Designing a minibinder against an Asl1-like glycosyl hydrolase domain

The target is an Asl1-like glycosyl hydrolase catalytic domain-containing protein from Dikarya.

Target sequence: MTIQAAANNWNNLIVPVANKGTTLGSPSMCKQKDEDFLTPFKAKLNRDWDITSIHVNKPDLAGIKADVEHYRKYGKPIFVNEFACVHDQGRFNPCTDQNEINNFINDAVKYFNSQSDIVGFGASNGNGLGKVWPLTTSSGKLSETGKTYLRAIKNL

Starting binder: GRRFDPAGAVEVDGDESEPAASIQAVAFREPGVVLISVVIDEDGSVRFFVDPADRDELRRLFGDDADAVLAAIERARERFQELEDELD

Predicted structure:
């Protein structure tokens, strides 16, 4: 979808059904693509978003912090729509080690909880995150990743 | 006090008659909030942060599809509870 088509949908379909009390989140995707989209998209809106929605695909806490700080430039509270452990140098390489993933989740959840302008977060459950990240197994039970994540959010 | 409430998420994928209930276990700082994502394509999506008890808001946003959206929220909450029970 082009930036203009997205802005037309926002202005013509969403804004008329939303009211001043409806809380709207921005589009969200990976940082580089979202920045190239989000700034020109924002310039075309007849009503601004209220929460900046972001994706965080990074290998460690330093990467998480860098992505969050980057999006603070929009001056809105942040919703981390998706986060996942990904080695993102040059390629999209999902993390494959369970201990690495468990540490990443615990670091991420603790960090998000510590930041008052982060209004919420969700672990990514999408395809293409490798064999270890998915939160549920093919039988629909919690994976070890899923257990780590649910324990982390329960313990907040 | 409270830091985050766990919640399910609902994704509406271009066809409002078929909302996708997902097990994207989200946590919100505001209690009672549910994320409803309307995904149009890779670059175009809108997110509504809504209290599902506000039935007038759901009907304003989704019209005749509001009942299907509410049912998807309930399915996601039930599924989240099933998974949370597995921790024990």
């Amino acid at each position: 979808m082009t930036i203009q088509a997205a802005a037309n949908n926002w202005n013509n379909l969403i804004v008329p059904v939303a009211n001043k009390g409806t809380t709207l989140g921005s589009p969200s995707m990976c940082k580089q693509k979202d920045e190239d989209f989000l700034t020109p998209f924002k310039a075309k809106l007849n009503r601004d978003w209220d929460i900046t929605s972001i994706h965080v695909n990074k290998p460690d806490l330093a990467g998480i912090k860098a992505d969050v700080e980057h999006y603070r430039k929009y001056g809105k509270p942040i919703f981390v729509n998706e986060f996942a452990c990904v080695h993102d140098q040059g390629r999209f390489n999902p993390c494959t080690d369970q201990n690495e993933i468990n540490n990443f989740i615990n670091d991420a959840v603790k960090y998000f909880n510590s930041q008052s302008d982060i209004v919420g977060f969700g672990a990514s459950n999408g395809n293409g995150l490798g064999k270890v990240w998915p939160l549920t197994t093919s039988s629909g039970k919690l994976s070890e990743t899923g257990k780590t994540y649910l324990r982390a959010i329960k313990n907040l | 006090g409270r830091r985050f409430d766990p919640a399910g998420a609902v994704e509406v994928d271009g066809d409002e008659s078929e909302p996708a209930a997902s097990i994207q276990a989200v946590a919100f700082r505001e209690p009672g909030v549910v994320l409803i994502s309307v995904v149009i394509d890779e670059d175009g999506s809108v997110r509504f942060f809504v209290d599902p008890a506000d039935r007038d808001e759901l009907r304003r946003l989704f019209g005749d599809d509001a009942d299907a959206v509410l049912a998807a929220i309930e399915r996601a909450r039930e599924r989240f509870q099933e998974l949370e029970d597995e921790l024990d």

All structures and binding outcomes here are computed predictions, and none is an experimental measurement.

The first variant carries F4L, F28Y, F49V and E86A, and is far less likely to bind, by the model, than the starting design, which remains the template. In that template, binder Phe4 rests against target Phe121 and Leu156, and binder Phe49 against target Ile51 and Phe79. Smaller side chains may underfill these hydrophobic sites, but the variant cannot be placed reliably enough to check.

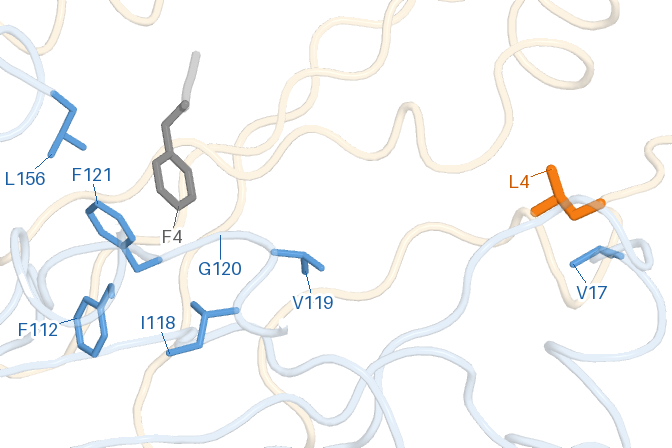
F4L is overlaid on the template's pose near target Phe112, Phe121 and Leu156, with the old side chain gray, the new one orange and target residues blue. In every panel, a dashed line is a polar contact in that particular model; the text follows the consensus of the predictions, so the two can differ.

Combining I40W, D43E, R47Y and L87M leaves predicted binding about the same, and the template is kept. Binder Tyr47 preserves the backbone hydrogen bond with target Gly25 and also reaches target Ser53. The binder's Trp40 settles against target Met1, Asn9 and Ile14, while its Met87 lets go of target Lys147 and Arg151, so gains and losses may cancel.

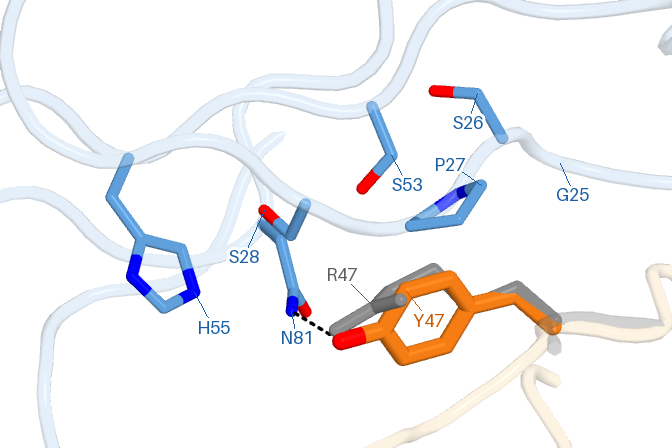
R47Y is shown with target Gly25, Ser28, Ser53 and Asn81.

The mutations D41L, G44V and R47F give a predicted gain, and this variant becomes the template. Binder Leu41 lies along the target helix at Thr2, Ala5 and Ala6, where aspartate met only Met1. Binder Val44 supplies a side chain to cover target Pro27 and Phe37, and binder Phe47 lies across target Gly25, Ser28, Ser53 and Asn81. The unchanged binder Ile40 gains contacts too. Added nonpolar packing probably explains the result, although no single mutation can take the credit.

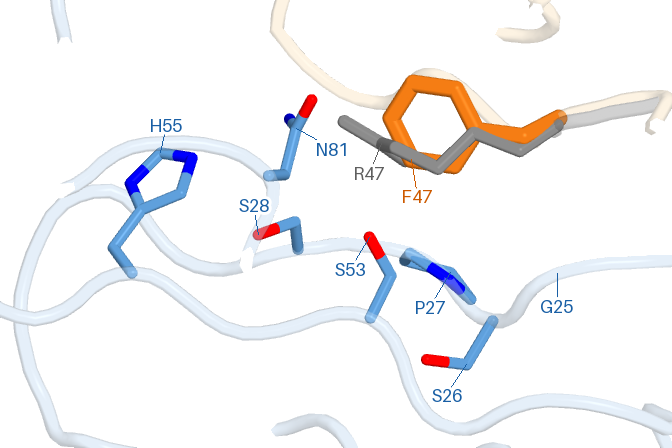
R47F is shown with target Gly25, Ser28, Ser53 and Asn81.

On this template, F4P, A25L and F48L are expected to hurt. Binder Pro4 keeps only target Leu156 from the phenylalanine's broad patch, while binder Leu25 holds target Tyr149 as alanine did. In the binder's fifth strand, Leu48 still meets target Thr22 but no longer reaches Ile14 or Leu24. Either missing ring could account for the loss.

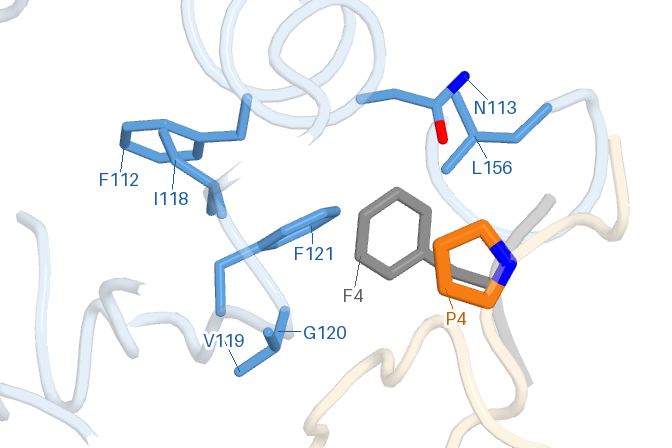
F4P is shown with target Phe112, Asn113, Phe121 and Leu156.

A variant with V26W, R29P and R60K is strongly disfavored by the calculation. Binder Arg29 normally hydrogen bonds to the target backbone at Phe112, Asn113, Gln115 and Ile118, and pairs its own backbone with target Val119. Proline has neither a side-chain donor nor an amide hydrogen, which plausibly undoes this anchor. The binder shifts, and neither its Pro29 nor its Trp26 keeps a stable contact.

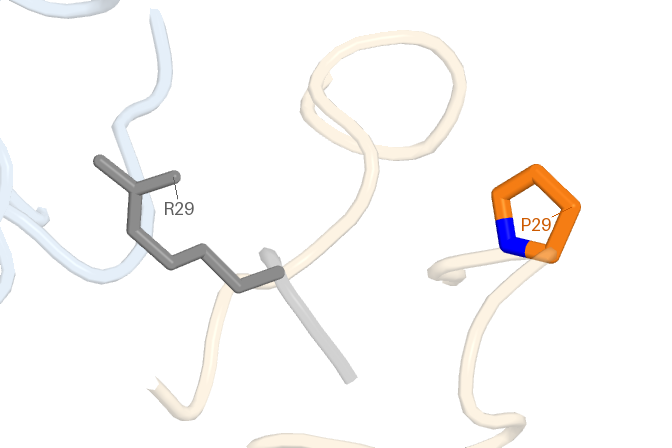
R29P is shown with the old binder overlaid on the new pose and no target residue near enough to draw.

Together, R3K, F48H, V50Y and E57A bring a large predicted loss. Binder His48 gives up the packing against target Ile14 and Leu24, and binder Ala57 cannot make glutamate's hydrogen bond to target Thr22. As with leucine earlier, the result suggests that position 48 needs a large nonpolar ring.

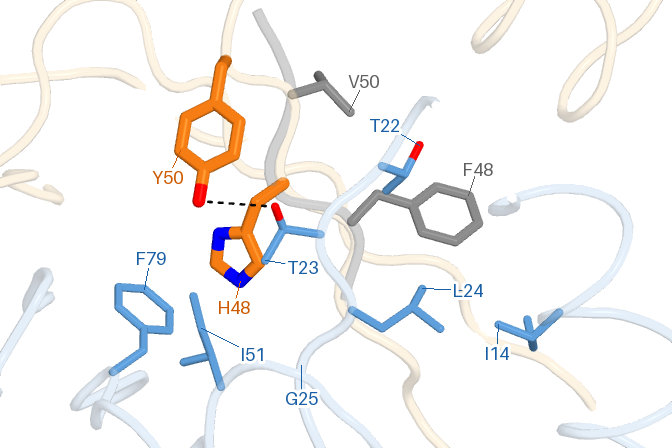
F48H and V50Y are shown with target Ile14, Thr22, Thr23 and Leu24.

The calculation is largely indifferent to R3N, A25M, F28Y and F80L, which are not adopted. Binder Met25 extends to target Leu135 and Leu150, while binder Leu80 nearly loses that same Leu150, perhaps an even exchange. Binder Tyr28 trades target Phe79 for Val119. Its tolerance here makes F28Y a less likely cause of the first variant's loss.

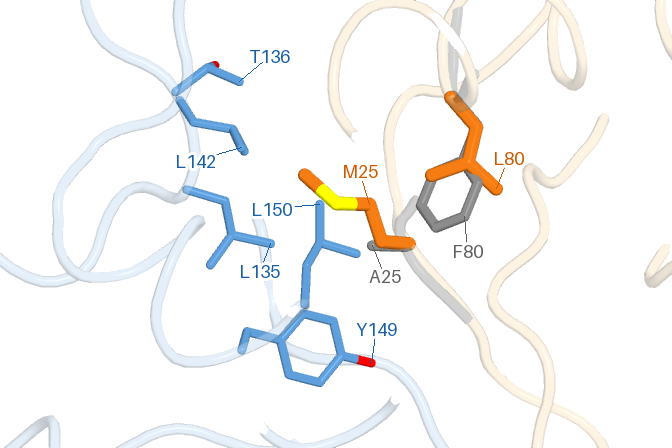
A25M and F80L are shown with target Leu135, Tyr149 and Leu150.

With V46R, E57K and R79Y, the design is much less likely to bind, by the model. Binder Val46 sits among target Trp10, Ile14 and Pro27, and arginine retains only Ile14, probably because a long, charged chain suits this nonpolar site poorly. Binder Lys57 also forfeits the hydrogen bond to target Thr22, whereas binder Tyr79 preserves the one to target Gly140.

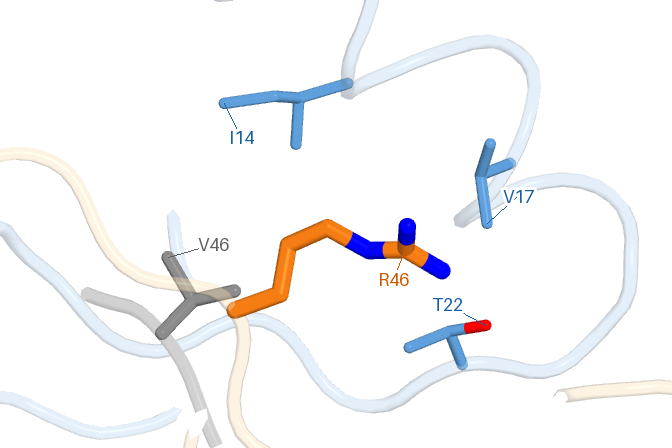
V46R is shown with target Ile14, Val17 and Thr22, the old binder overlaid on the new pose.

The set F4Y, A27D, F47H and V50Y is expected to hurt greatly. Binder Ala27 pairs its backbone with target Phe121 and tucks against Ile153, and aspartate loses both interactions, perhaps because burying its charge is costly. Binder Tyr4 leaves the phenylalanine's patch for target Ile153. Binder His47 forms new hydrogen bonds to target Ser28 and Ser53, but loses the packing of the old ring.

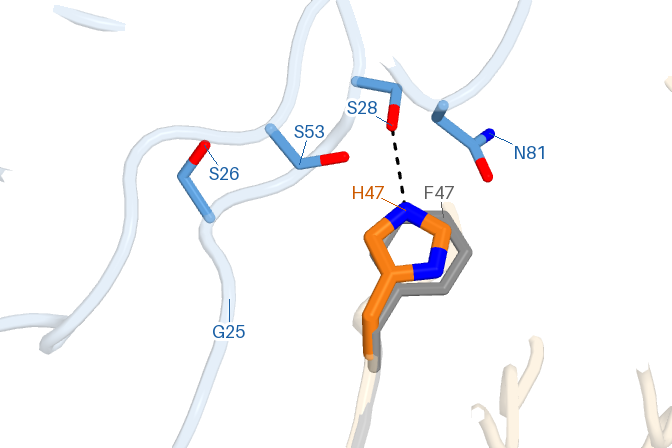
F47H is shown with target Gly25, Ser28, Ser53 and Asn81.

Introducing V26N, A27Y, R29N and L61Y produces a large predicted loss. Binder Asn29 keeps the backbone pairing with target Val119 but seems too short for arginine's other hydrogen bonds, and binder Asn26 only brushes target Gly122, where valine packed. Binder Tyr27 and Tyr61 retain their predecessors' contacts, so suspicion falls on the asparagines.

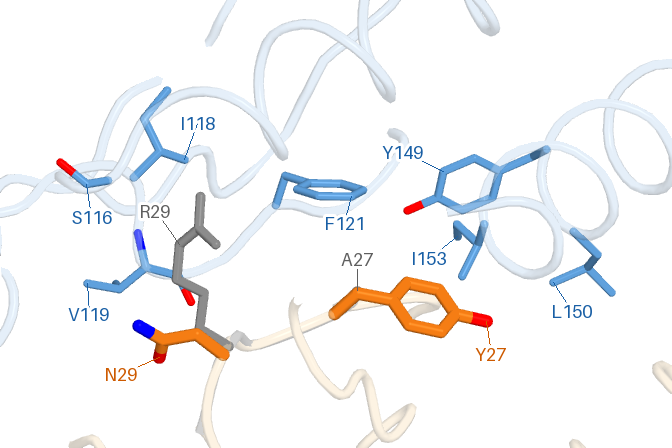
R29N and A27Y are shown with target Ile118, Val119, Phe121 and Ile153.

The combination A27I, I40N and E86M is disfavored by the calculation. Binder Ile27 loses the pairing with target Phe121, and binder Asn40 comes away from target Ala6, Asn9 and Ile14. Binder Met86 drops a hydrogen bond to target Leu142. Since tyrosine kept the contacts at position 27, size alone does not explain why isoleucine loses them.

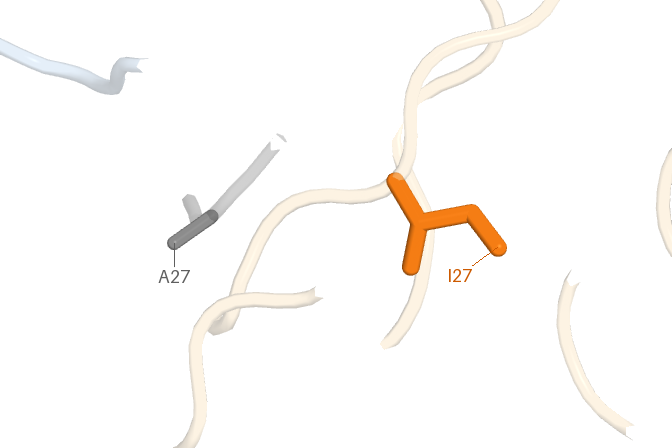
A27I is shown with the old binder overlaid on the new pose and no target residue within drawing range.

For F4Y, V46K and F47V, the predicted loss is large. Binder Lys46, like arginine before it, abandons target Trp10 and Pro27. Binder Val47 keeps its backbone bond with target Gly25 but no longer spans Ser28, Ser53 and Asn81. Binder Tyr4 again leaves the phenylalanine's site, which may have no place for a hydroxyl.

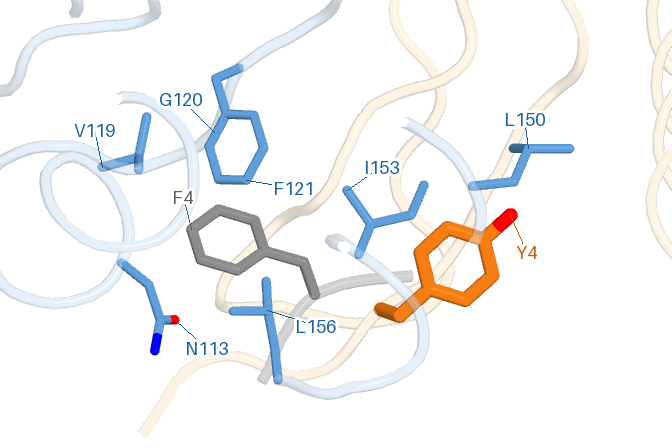
F4Y is shown with target Asn113, Phe121, Ile153 and Leu156.

The mutations R3E, F28V, L61F and E86T make binding far less likely, by the model. Binder Glu3 releases target Asn113, and binder Val28 and Thr86 merely graze their former partners. Binder Phe61 touches only target Val17, where leucine also met Ala18 and Thr22. The damage appears to be spread over several sites.

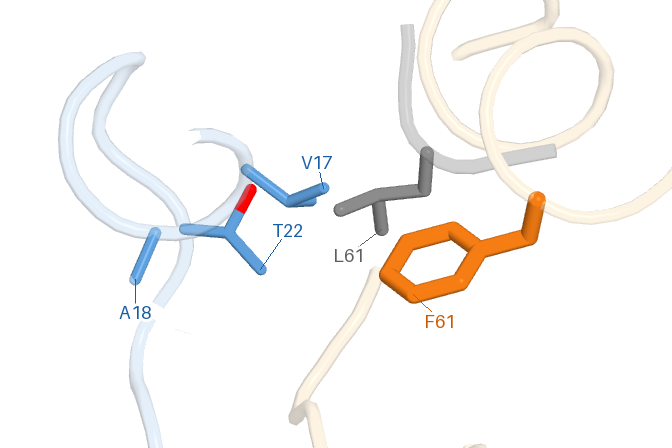
L61F is shown with target Val17, Ala18 and Thr22.

A variant bearing V26N, F49W and L83Y shows a predicted loss. Binder Trp49 keeps its backbone pairing with target Thr23 but exchanges target Leu24 and Gly25 for Val119, and binder Asn26 again packs loosely. Binder Tyr83 adds a hydrogen bond to target Gly140 just as binder Arg79 loses its own, so that bond probably brings little net benefit.

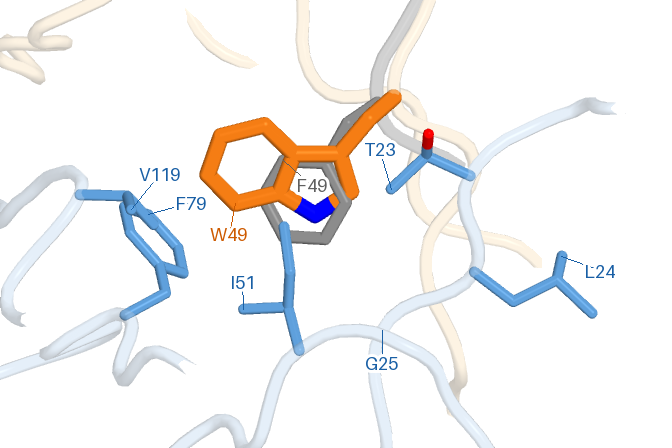
F49W is shown with target Thr23, Ile51, Phe79 and Val119.

Making R29T, V46Y and L83W is expected to hurt. Binder Tyr46 retains target Trp10, Ile14 and Pro27 and adds a hydrogen bond to Ala6, while binder Trp83 adds one to target Gly140. However, binder Thr29 loses arginine's entire network, and nearby Ala27 no longer pairs with target Phe121, making R29T the likeliest cause.

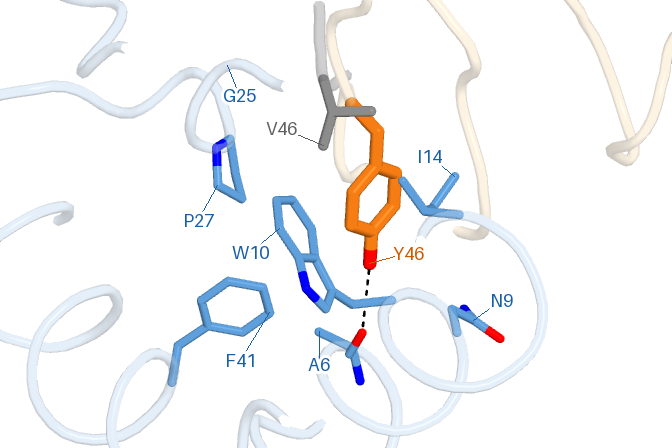
V46Y is shown with target Ala6, Trp10, Ile14 and Pro27.

The variant with V46Q, E57L, L61Y and L83I is heavily disfavored by the calculation. It has no reliable placement on the target, so new contacts cannot explain the result. Plausible costs are a polar glutamine facing target Trp10 and Ile14, and removal of the glutamate that bonds to target Thr22.

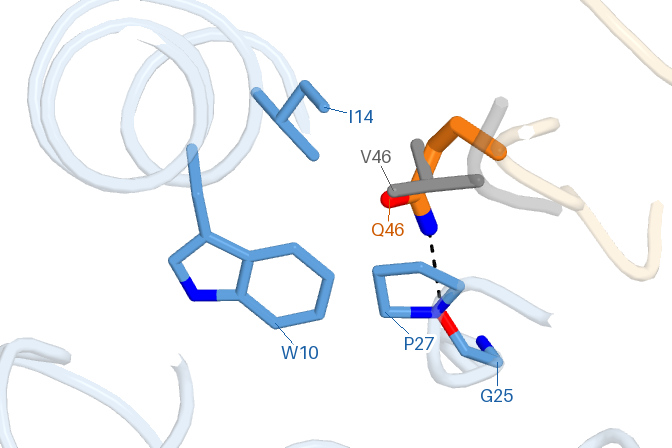
V46Q is shown with target Trp10, Ile14, Gly25 and Pro27.

Together, F4P, A25L, F28L and L35I are expected to help, and they enter the template. Binder Pro4 touches target Phe121 and Leu156, and binder Leu25 holds target Tyr149. The binder's Ile35 stays on target Phe79 as its Leu28 draws back. Elsewhere, binder Ile40 gains target Phe41, and binder Glu84 forms a salt bridge with target Lys154.

F4P, A25L and that salt bridge also appeared in the disfavored variant containing F48L. The difference therefore seems to lie in keeping binder Phe48, in the mutations at 28 and 35, or in both.

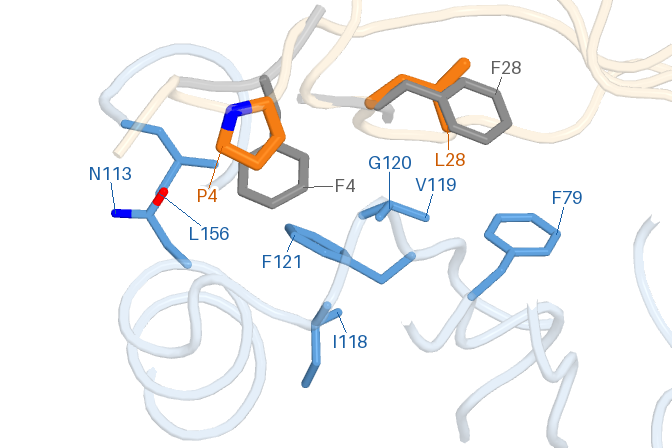
F4P and F28L are shown with target Phe79, Val119, Phe121 and Leu156.

Adding V26L, L28Y, F49Y and L87I gives a predicted loss against the new template. Binder Leu26 moves from target Gly122 to Phe79, and binder Arg29 loses its bond to target Phe112. Yet binder Tyr49 gains target Leu24 and binder Ile87 gains target Lys154, so the contacts do not clearly explain the outcome.

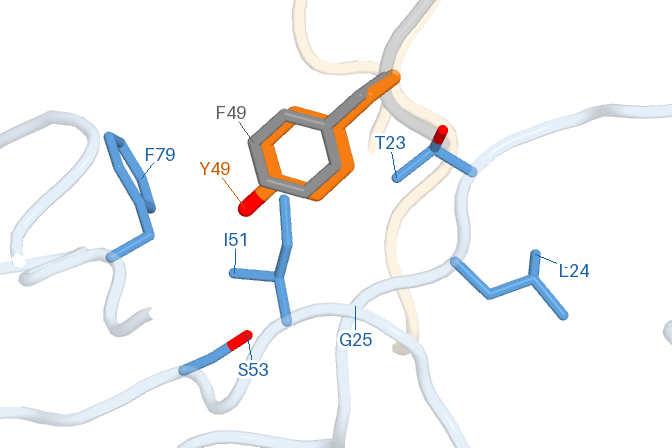
F49Y is shown with target Thr23, Leu24, Ile51 and Phe79.

The best design thus carries F4P, A25L, F28L, L35I, D41L, G44V and R47F. Its interface is confidently predicted, and by the model it is far more likely to bind than the starting design.

Final binder: GRRPDPAGAVEVDGDESEPAASIQLVALREPGVVIISVVILEDVSVFFFVDPADRDELRRLFGDDADAVLAAIERARERFQELEDELD

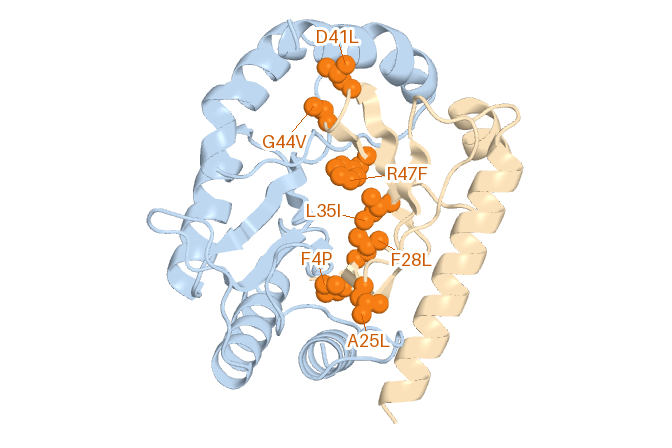
The final complex has the target in pale blue, the binder in pale orange and the side chains that differ from the start as orange spheres.

Against this target, the predictions favor a binder that pairs its backbone along two stretches: binder positions 27 and 29 with target Phe121 and Val119, and binder positions 47 and 49 with target Gly25 and Thr23. On the binder, the first stretch does best with Val26, Ala27 and Arg29, whose long side chain donates hydrogen bonds to the target backbone. The second favors phenylalanines at 47, 48 and 49. Nonpolar side chains at binder positions 40, 41, 44 and 46 cover the target's N-terminal helical region, Pro27 and Phe37, while binder Glu57 and Arg60 supply hydrogen bonds to target Thr22.

Because the mutations came in groups, the cautions are inferences. The predictions argue against replacing binder Arg29, Phe48 or Glu57, and against positive charge at 46, asparagine at 26 or 40, aspartate or isoleucine at 27, and tyrosine at 4. They favor extending nonpolar packing while leaving the backbone pairings and the arginine anchor intact.